The binder, a nanobody, covered a surface of a bacterial DUF1653 domain-containing protein made up of the start of the chain, neighbouring strands, a loop rich in glutamate and a short stretch of helix. Every structure and every effect on binding described here was computed, not measured.

Target sequence: MLKAGTYQHFKGNLYQVLHLARHSETEEYLVVYHPQANPTDIWVRPLSMFDETITREGKTFKRFTFIE

Starting nanobody: QVQLVESGGGLVQAGGSLRLSCAASGRTDSINTMGWFRQAPGKEREFVAAIRLDFGNPYYADSVKGRFTISRDNAKNTVYLQMNSLKPEDTAVYYCAATSDPYRPFRHASSADYWGQGTQVTVSS

Predicted structure:
């Protein structure tokens, strides 16, 4: 279940998830977030892509992992 | 396995208000969204309102926007439907429903994984 708060990208950078939005035309859910280091740089990403599991070299991990 | 139990239905005059409750029990960690559907005699179940349990995003059918408010109390695993300015066309059996799908809005009855038993709401003119 997605939570508001701090997430770590698998490459190490930290992001803040602020909201979950619904696209007014497609109804797709979009995660609203920003890099921890730049709070005014607001991004969106489809929830299914934000919540992706990545497999590399036989190992499985999350693209974004909730920290706190 | 999740059980949903509705309460708060009844008879009310047009222009009046009712508040429905739906308590969830069992494997409640498996559901993402709870909502309400309603069914009038001779009609199919139609979407009324839903709310995500993670972020609390509510959304509504056009026919009830501005009159109905869905809310949640995650500590009690309960959602509420505050129904104001009720009209005779709101008369129906109201069903609580839940889905485990986190990616799509819960707008279609076919997407429900769990249903309550229903509670009758009757709005007299």

Numbering is sequential along each chain and follows no antibody scheme. At the outset, the binder's CDR2 loop lay against target residues M1 to A4, H19, L20 and Y29, while CDR3 reached R22, E27, Y29 and the helical L47, S48 and D51. Each design was made from, and compared with, the best so far, called the baseline.

## Design 1: position 52

With R to N at position 52, binding to the target was predicted to be reduced. The binder's R52, in CDR2, had packed against target L20 and Y29, and the variant could not be placed with confidence. Arginine's long stem and flat tip suit aliphatic and aromatic neighbours, which asparagine was perhaps too short to reach.

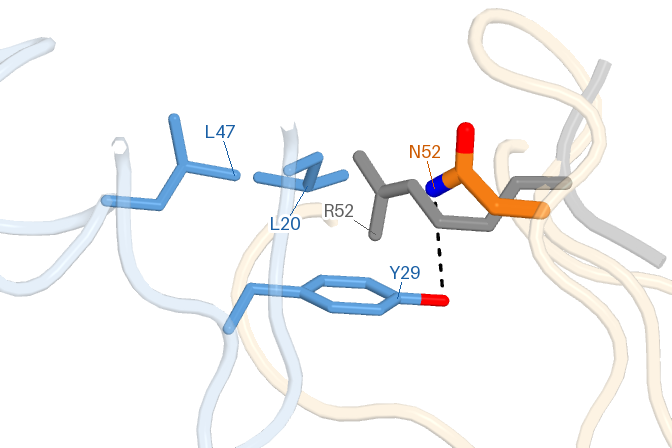
R to N at position 52 (old side chain gray, new orange) is shown with target L20, Y29 and L47 (blue). Dashes in these pictures mark polar contacts in a single prediction; the text counts only contacts that most of the models share.

## Design 2: position 55

The variant with F to N at position 55 was dropped as a far weaker predicted binder. This CDR2 ring had rested on target L2, K3, A4, H19 and L20. No reliable pose emerged with asparagine, probably because a small polar amide cannot cover so broad and largely nonpolar a patch.

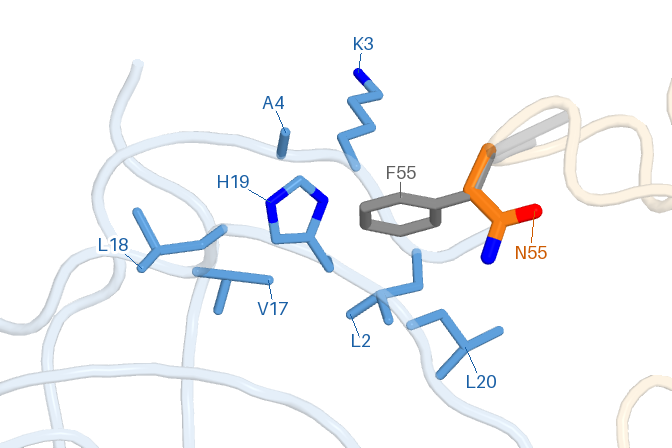
F to N at position 55 is overlaid on the baseline pose, with target L2 to A4 and V17 to L20.

## Design 3: positions 33, 52 and 108

With T to D at position 33, R to N at 52 and H to R at 108, engagement with the target likely faded sharply, leaving the pose uncertain. Neither T33 in CDR1 nor H108 in CDR3 had touched the target consistently. Losing the binder's R52 had already proved costly, but the other substitutions could not be judged individually.

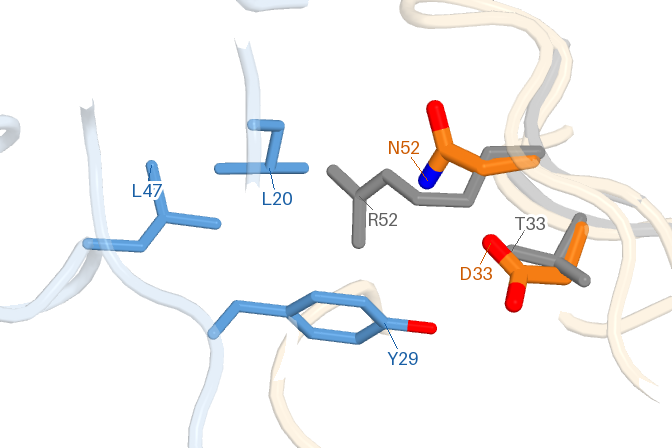
R to N at position 52 and T to D at 33 are overlaid on the baseline pose, near target L20, Y29 and L47.

## Design 4: positions 52, 59 and 107

Combining R to L at position 52, Y to F at 59 and R to S at 107 greatly impaired predicted binding and gave no dependable pose. Besides replacing R52, it removed the binder's R107, which had formed a salt bridge with target E27 despite lying near the like-charged R22. The binder's Y59 had only grazed target R22 and Y29. The blame could not be apportioned.

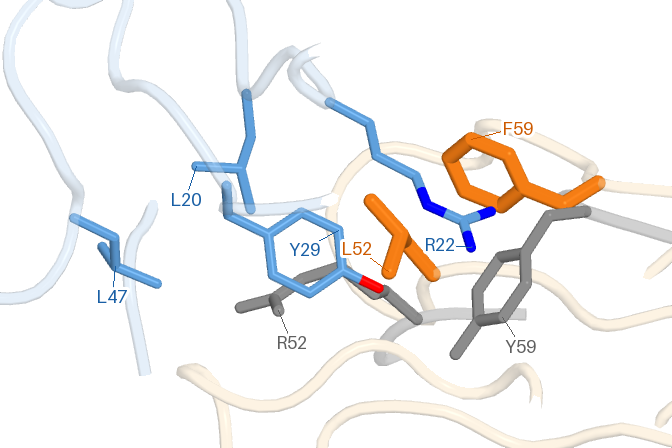
R to L at position 52 and Y to F at 59 appear with target L20, R22, Y29 and L47.

## Design 5: positions 57, 59 and 103

By the model's reckoning, the variant with N to D at position 57, Y to F at 59 and Y to L at 103 bound far more weakly than the baseline, with no settled pose. The binder's N57 had hydrogen-bonded to the backbone of target L20, while its Y103 had packed on L47 and S48 and hydrogen-bonded to D51. Neither aspartate nor leucine has a side-chain donor, which may have contributed.

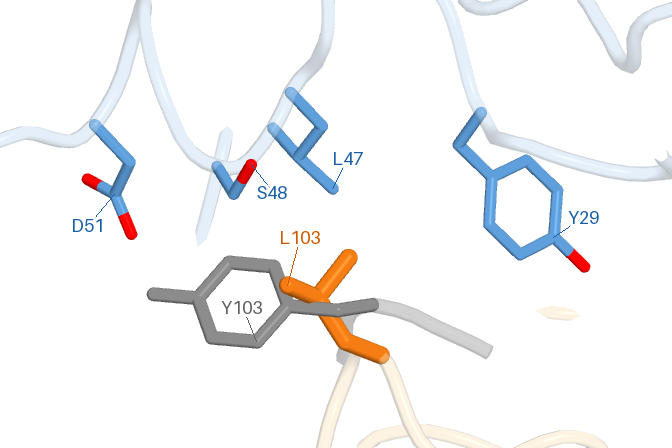
Y to L at position 103 is overlaid on the baseline pose, beside target Y29, L47, S48 and D51.

## Design 6: position 52

After R to Q at position 52, predicted engagement waned severely and the pose became unreliable. Glutamine is longer than asparagine, yet it too failed to replace arginine against target L20 and Y29. The site may have needed arginine's full reach, its charge or both.

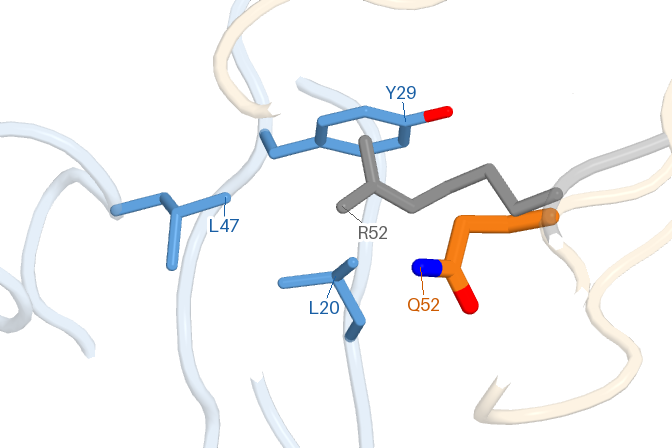
R to Q at position 52 is drawn with target L20, Y29 and L47.

## Design 7: position 103

With Y to S at position 103, binding was presumably much reduced, and no convincing complex formed in the model. Serine retained a hydroxyl but lacked the ring that had packed on target L47 and S48 and carried that hydroxyl out to D51. A polar group alone was apparently insufficient.

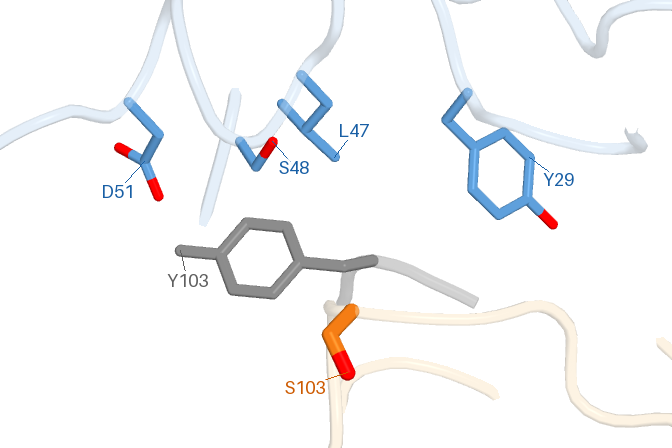
Y to S at position 103 is overlaid on the baseline pose, facing target Y29, L47, S48 and D51.

## Design 8: positions 54, 102 and 104

The variant with D to N at position 54, P to G at 102 and R to I at 104 was set aside, with far worse predicted binding and no trustworthy pose. The binder's D54 had packed on target M1, while P102 and R104 had merely brushed the surface. Such light contacts did not explain the loss, although glycine may have loosened CDR3.

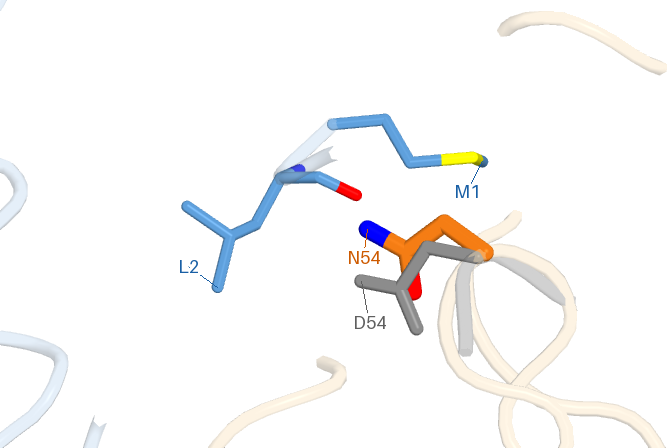
D to N at position 54 is overlaid on the baseline pose, next to target M1 and L2.

## Design 9: positions 32, 54 and 57

With N to F at position 32, D to I at 54 and N to A at 57, engagement likely fell steeply, and the binder's placement was unresolved. Its N32 had made no steady contact, D54 had lain against target M1, and alanine could not reproduce N57's hydrogen bond to the target's L20 backbone. No single cause could be isolated.

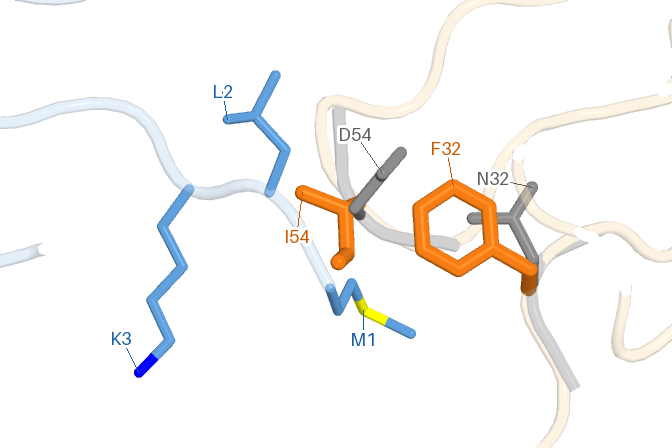
D to I at position 54 and N to F at 32 are overlaid on the baseline pose, near target M1, L2 and K3.

## Design 10: positions 31, 103 and 105

Together, I to M at position 31, Y to M at 103 and P to Y at 105 badly impaired modelled binding, yielding no credible pose. The binder's I31 had scarcely reached target M1. Methionine at 103 lacked the hydroxyl for target D51, and tyrosine may have crowded the spot where proline had fitted against target R22, E27 and Y29.

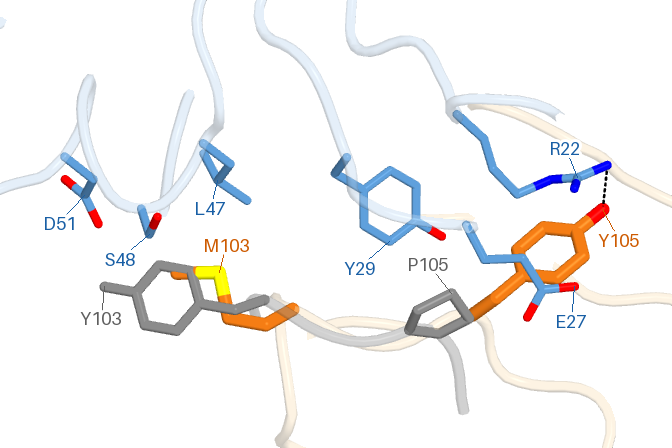
Y to M at position 103 and P to Y at 105 appear with target R22, E27, Y29, L47, S48 and D51.

## Design 11: positions 52, 104 and 108

The model rated the variant with R to N at position 52, R to K at 104 and H to R at 108 far weaker than the baseline and could not place it firmly. R52's packing on target L20 and Y29 was again the main contact at stake. Why this fared worse than changing 52 alone was unclear, since the other replaced residues had little contact.

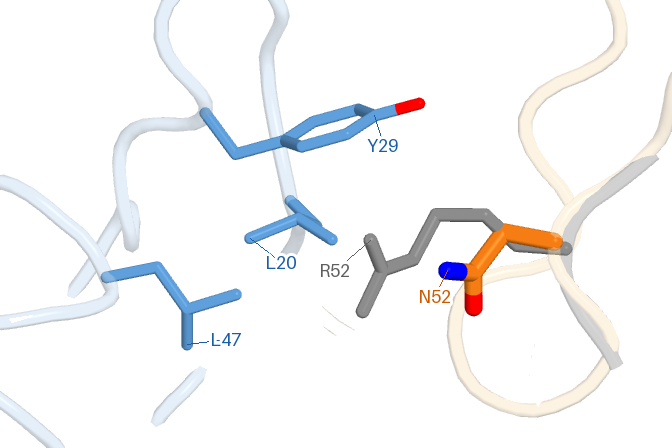
R to N at position 52 is overlaid on the baseline pose, with target L20, Y29 and L47.

## Design 12: positions 33, 55 and 105

After T to D at position 33, F to W at 55 and P to Q at 105, predicted engagement intensified greatly, and this became the baseline. The binder's D33 packed on and hydrogen-bonded to target Y29. W55 kept phenylalanine's contacts, extended to target V17 and L18, and hydrogen-bonded to the L2 backbone. Q105 kept proline's packing and added hydrogen bonds to the target backbone at H23 and, through its own backbone, at E27.

Elsewhere, the binder's Y59 packed on target R22, Y103 formed a backbone-to-backbone hydrogen bond with Y29, and R104 bonded to the T26 backbone. The salt bridge from R107 to target E27 was lost. This design alone could not show which substitution mattered most.

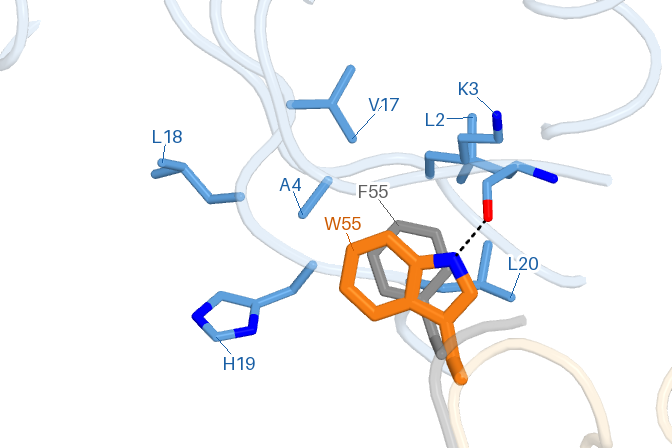
F to W at position 55 is shown against target L2 to A4 and V17 to L20.

## Design 13: positions 59, 102 and 103

With Y to S at position 59, P to S at 102 and Y to R at 103, binding was presumably far poorer, and the pose was left in doubt. The binder's Y59 had packed on target R22 and hydrogen-bonded to Y29. Arginine at 103 might in principle pair with target D51, but any such benefit apparently did not offset losing the rings and the proline.

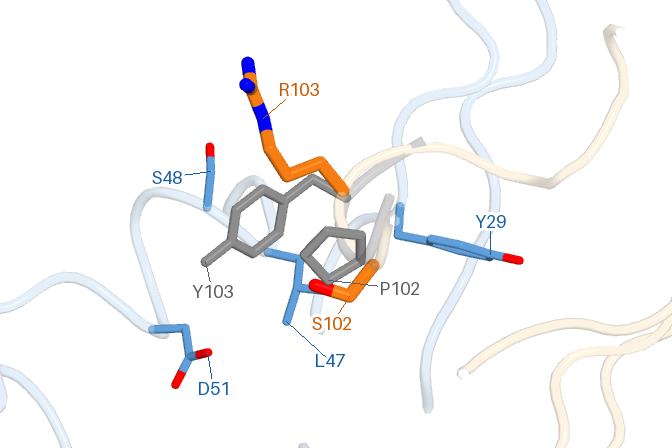
Y to R at position 103 and P to S at 102 appear with target Y29, L47, S48 and D51.

## Design 14: positions 33, 59 and 103

The variant with D to L at position 33, Y to F at 59 and Y to F at 103 was discarded as a much weaker predicted binder with no clear pose. The rings survived, but the polar groups bonding to target Y29 (from 33 and 59) and D51 (from 103) did not. Those hydrogen bonds probably mattered, at least collectively.

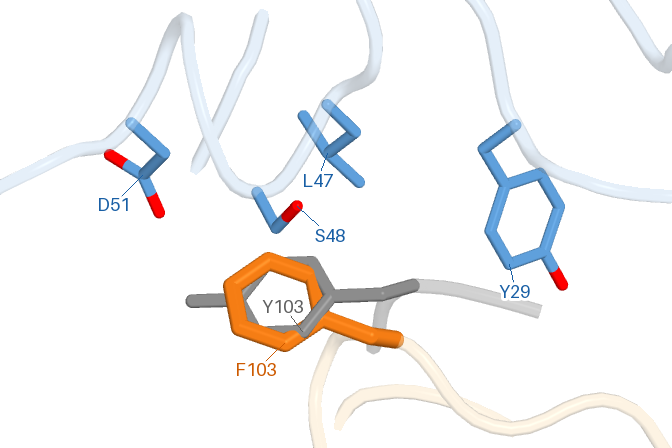
Y to F at position 103 is drawn with target Y29, L47, S48 and D51.

## Design 15: positions 33, 52 and 105

With D to W at position 33, R to M at 52 and Q to H at 105, engagement likely faded drastically, and no pose was well supported. All of the replaced residues had touched target Y29. Bulky tryptophan may have crowded it, while histidine may have missed glutamine's reach to the target's H23 backbone.

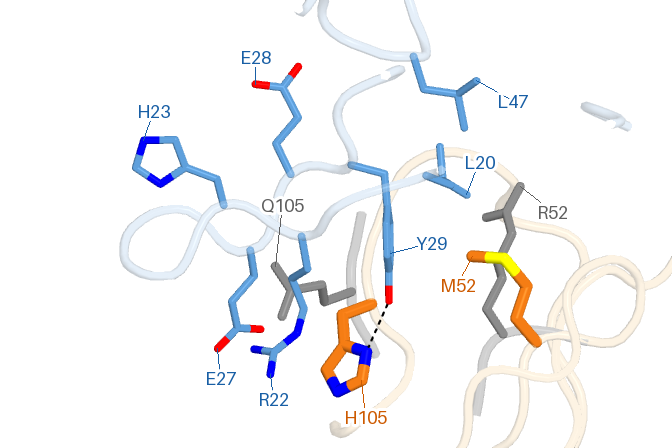
Q to H at position 105 and R to M at 52 appear with target L20, R22, H23, E27 to Y29 and L47.

## Design 16: position 105

Q to P at position 105 was informative, because this lone reversion severely impaired predicted binding and left no confident placement. Proline has neither a side-chain amide nor a backbone NH, so the hydrogen bonds to the target backbone at H23 and E27 were plausibly what was missed.

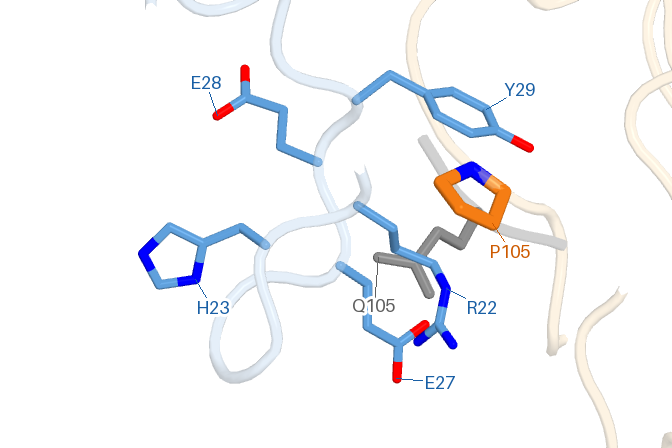
Q to P at position 105 is shown with target R22, H23, E27, E28 and Y29.

## Design 17: position 54

By the model's reckoning, D to N at position 54 gave a weaker binder than the baseline. Asparagine still packed on target M1 and even added a hydrogen bond to the L2 backbone, so the contacts did not explain the decline. Aspartate's charge may have suited the target's positive amino terminus.

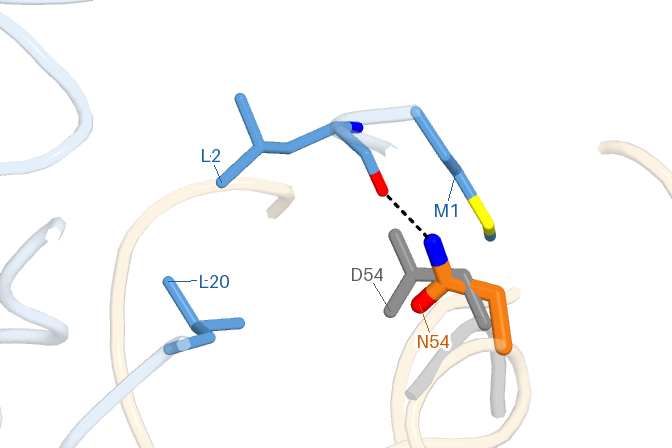
D to N at position 54 is drawn with target M1, L2 and L20.

## Design 18: position 55

After W to F at position 55, computed engagement waned sharply. Phenylalanine still covered target L2, K3, A4, H19 and L20, but lost V17, L18 and the hydrogen bond to the L2 backbone. A new bond from the binder's Q105 to target R22 did not compensate. Tryptophan's larger surface and ring NH probably both helped.

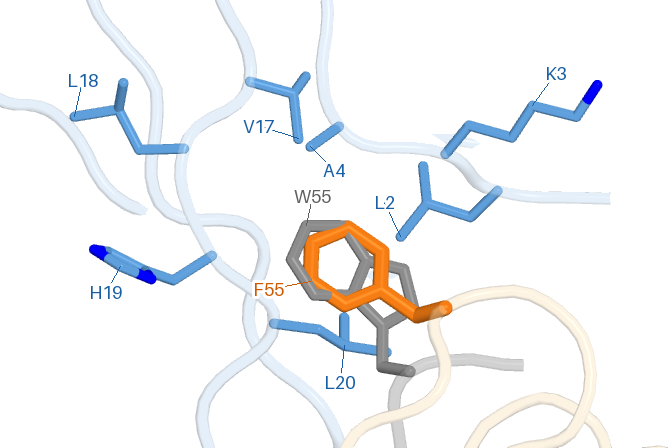
W to F at position 55 is shown against target L2 to A4 and V17 to L20.

## Design 19: position 57

With N to L at position 57, binding was presumably enhanced, and the substitution was kept. Leucine traded asparagine's hydrogen bond to the target's L20 backbone for packing on that residue, plausibly a better use of a hydrophobic neighbour. The binder's Q105 also gained hydrogen bonds to target R22 and the E28 backbone, while W55 lost touch with V17.

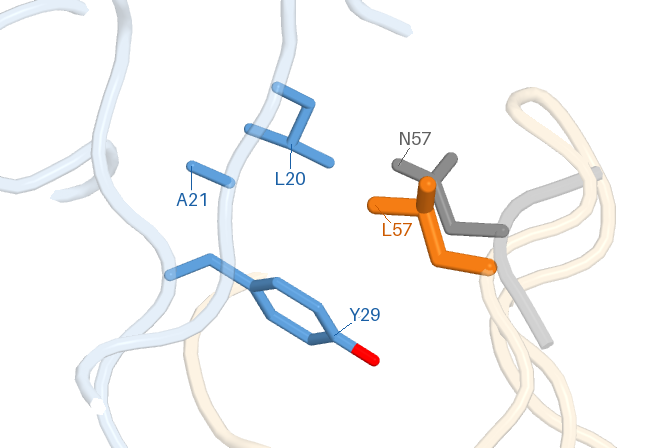
N to L at position 57 appears with target L20, A21 and Y29.

## What the predictions favored

Design 19 was the best overall, carrying D33, W55, L57 and Q105. It was predicted to bind far better than the starting nanobody, although its modelled interface was only moderately confident.

Final sequence: QVQLVESGGGLVQAGGSLRLSCAASGRTDSINDMGWFRQAPGKEREFVAAIRLDWGLPYYADSVKGRFTISRDNAKNTVYLQMNSLKPEDTAVYYCAATSDPYRQFRHASSADYWGQGTQVTVSS

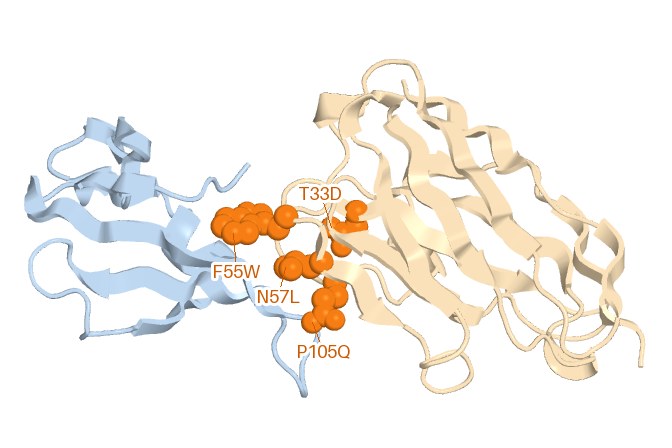
The final complex is shown with the target pale blue, the binder pale orange and side chains that differ from the start as orange spheres.

In CDR2, the predictions favored a large aromatic donor, tryptophan, at binder position 55, spanning target L2 to A4 and L18 to L20. They favored arginine at 52 against target L20 and Y29, hydrophobic leucine at 57 against L20, and aspartate over asparagine at 54 beside M1.

In CDR3, they favored tyrosine at 103, with its ring on the target helix and its hydroxyl at D51, and glutamine at 105, hydrogen-bonding along the target from R22 to E28. The binder's D33 and Y59 contacted target Y29 and R22 respectively, but neither was tested alone.

The changes to avoid, on these predictions, were shortening or neutralising the binder's R52, shrinking the rings at 55 or 103, placing proline at 105, and stripping the polar groups from 33, 59 and 103 together.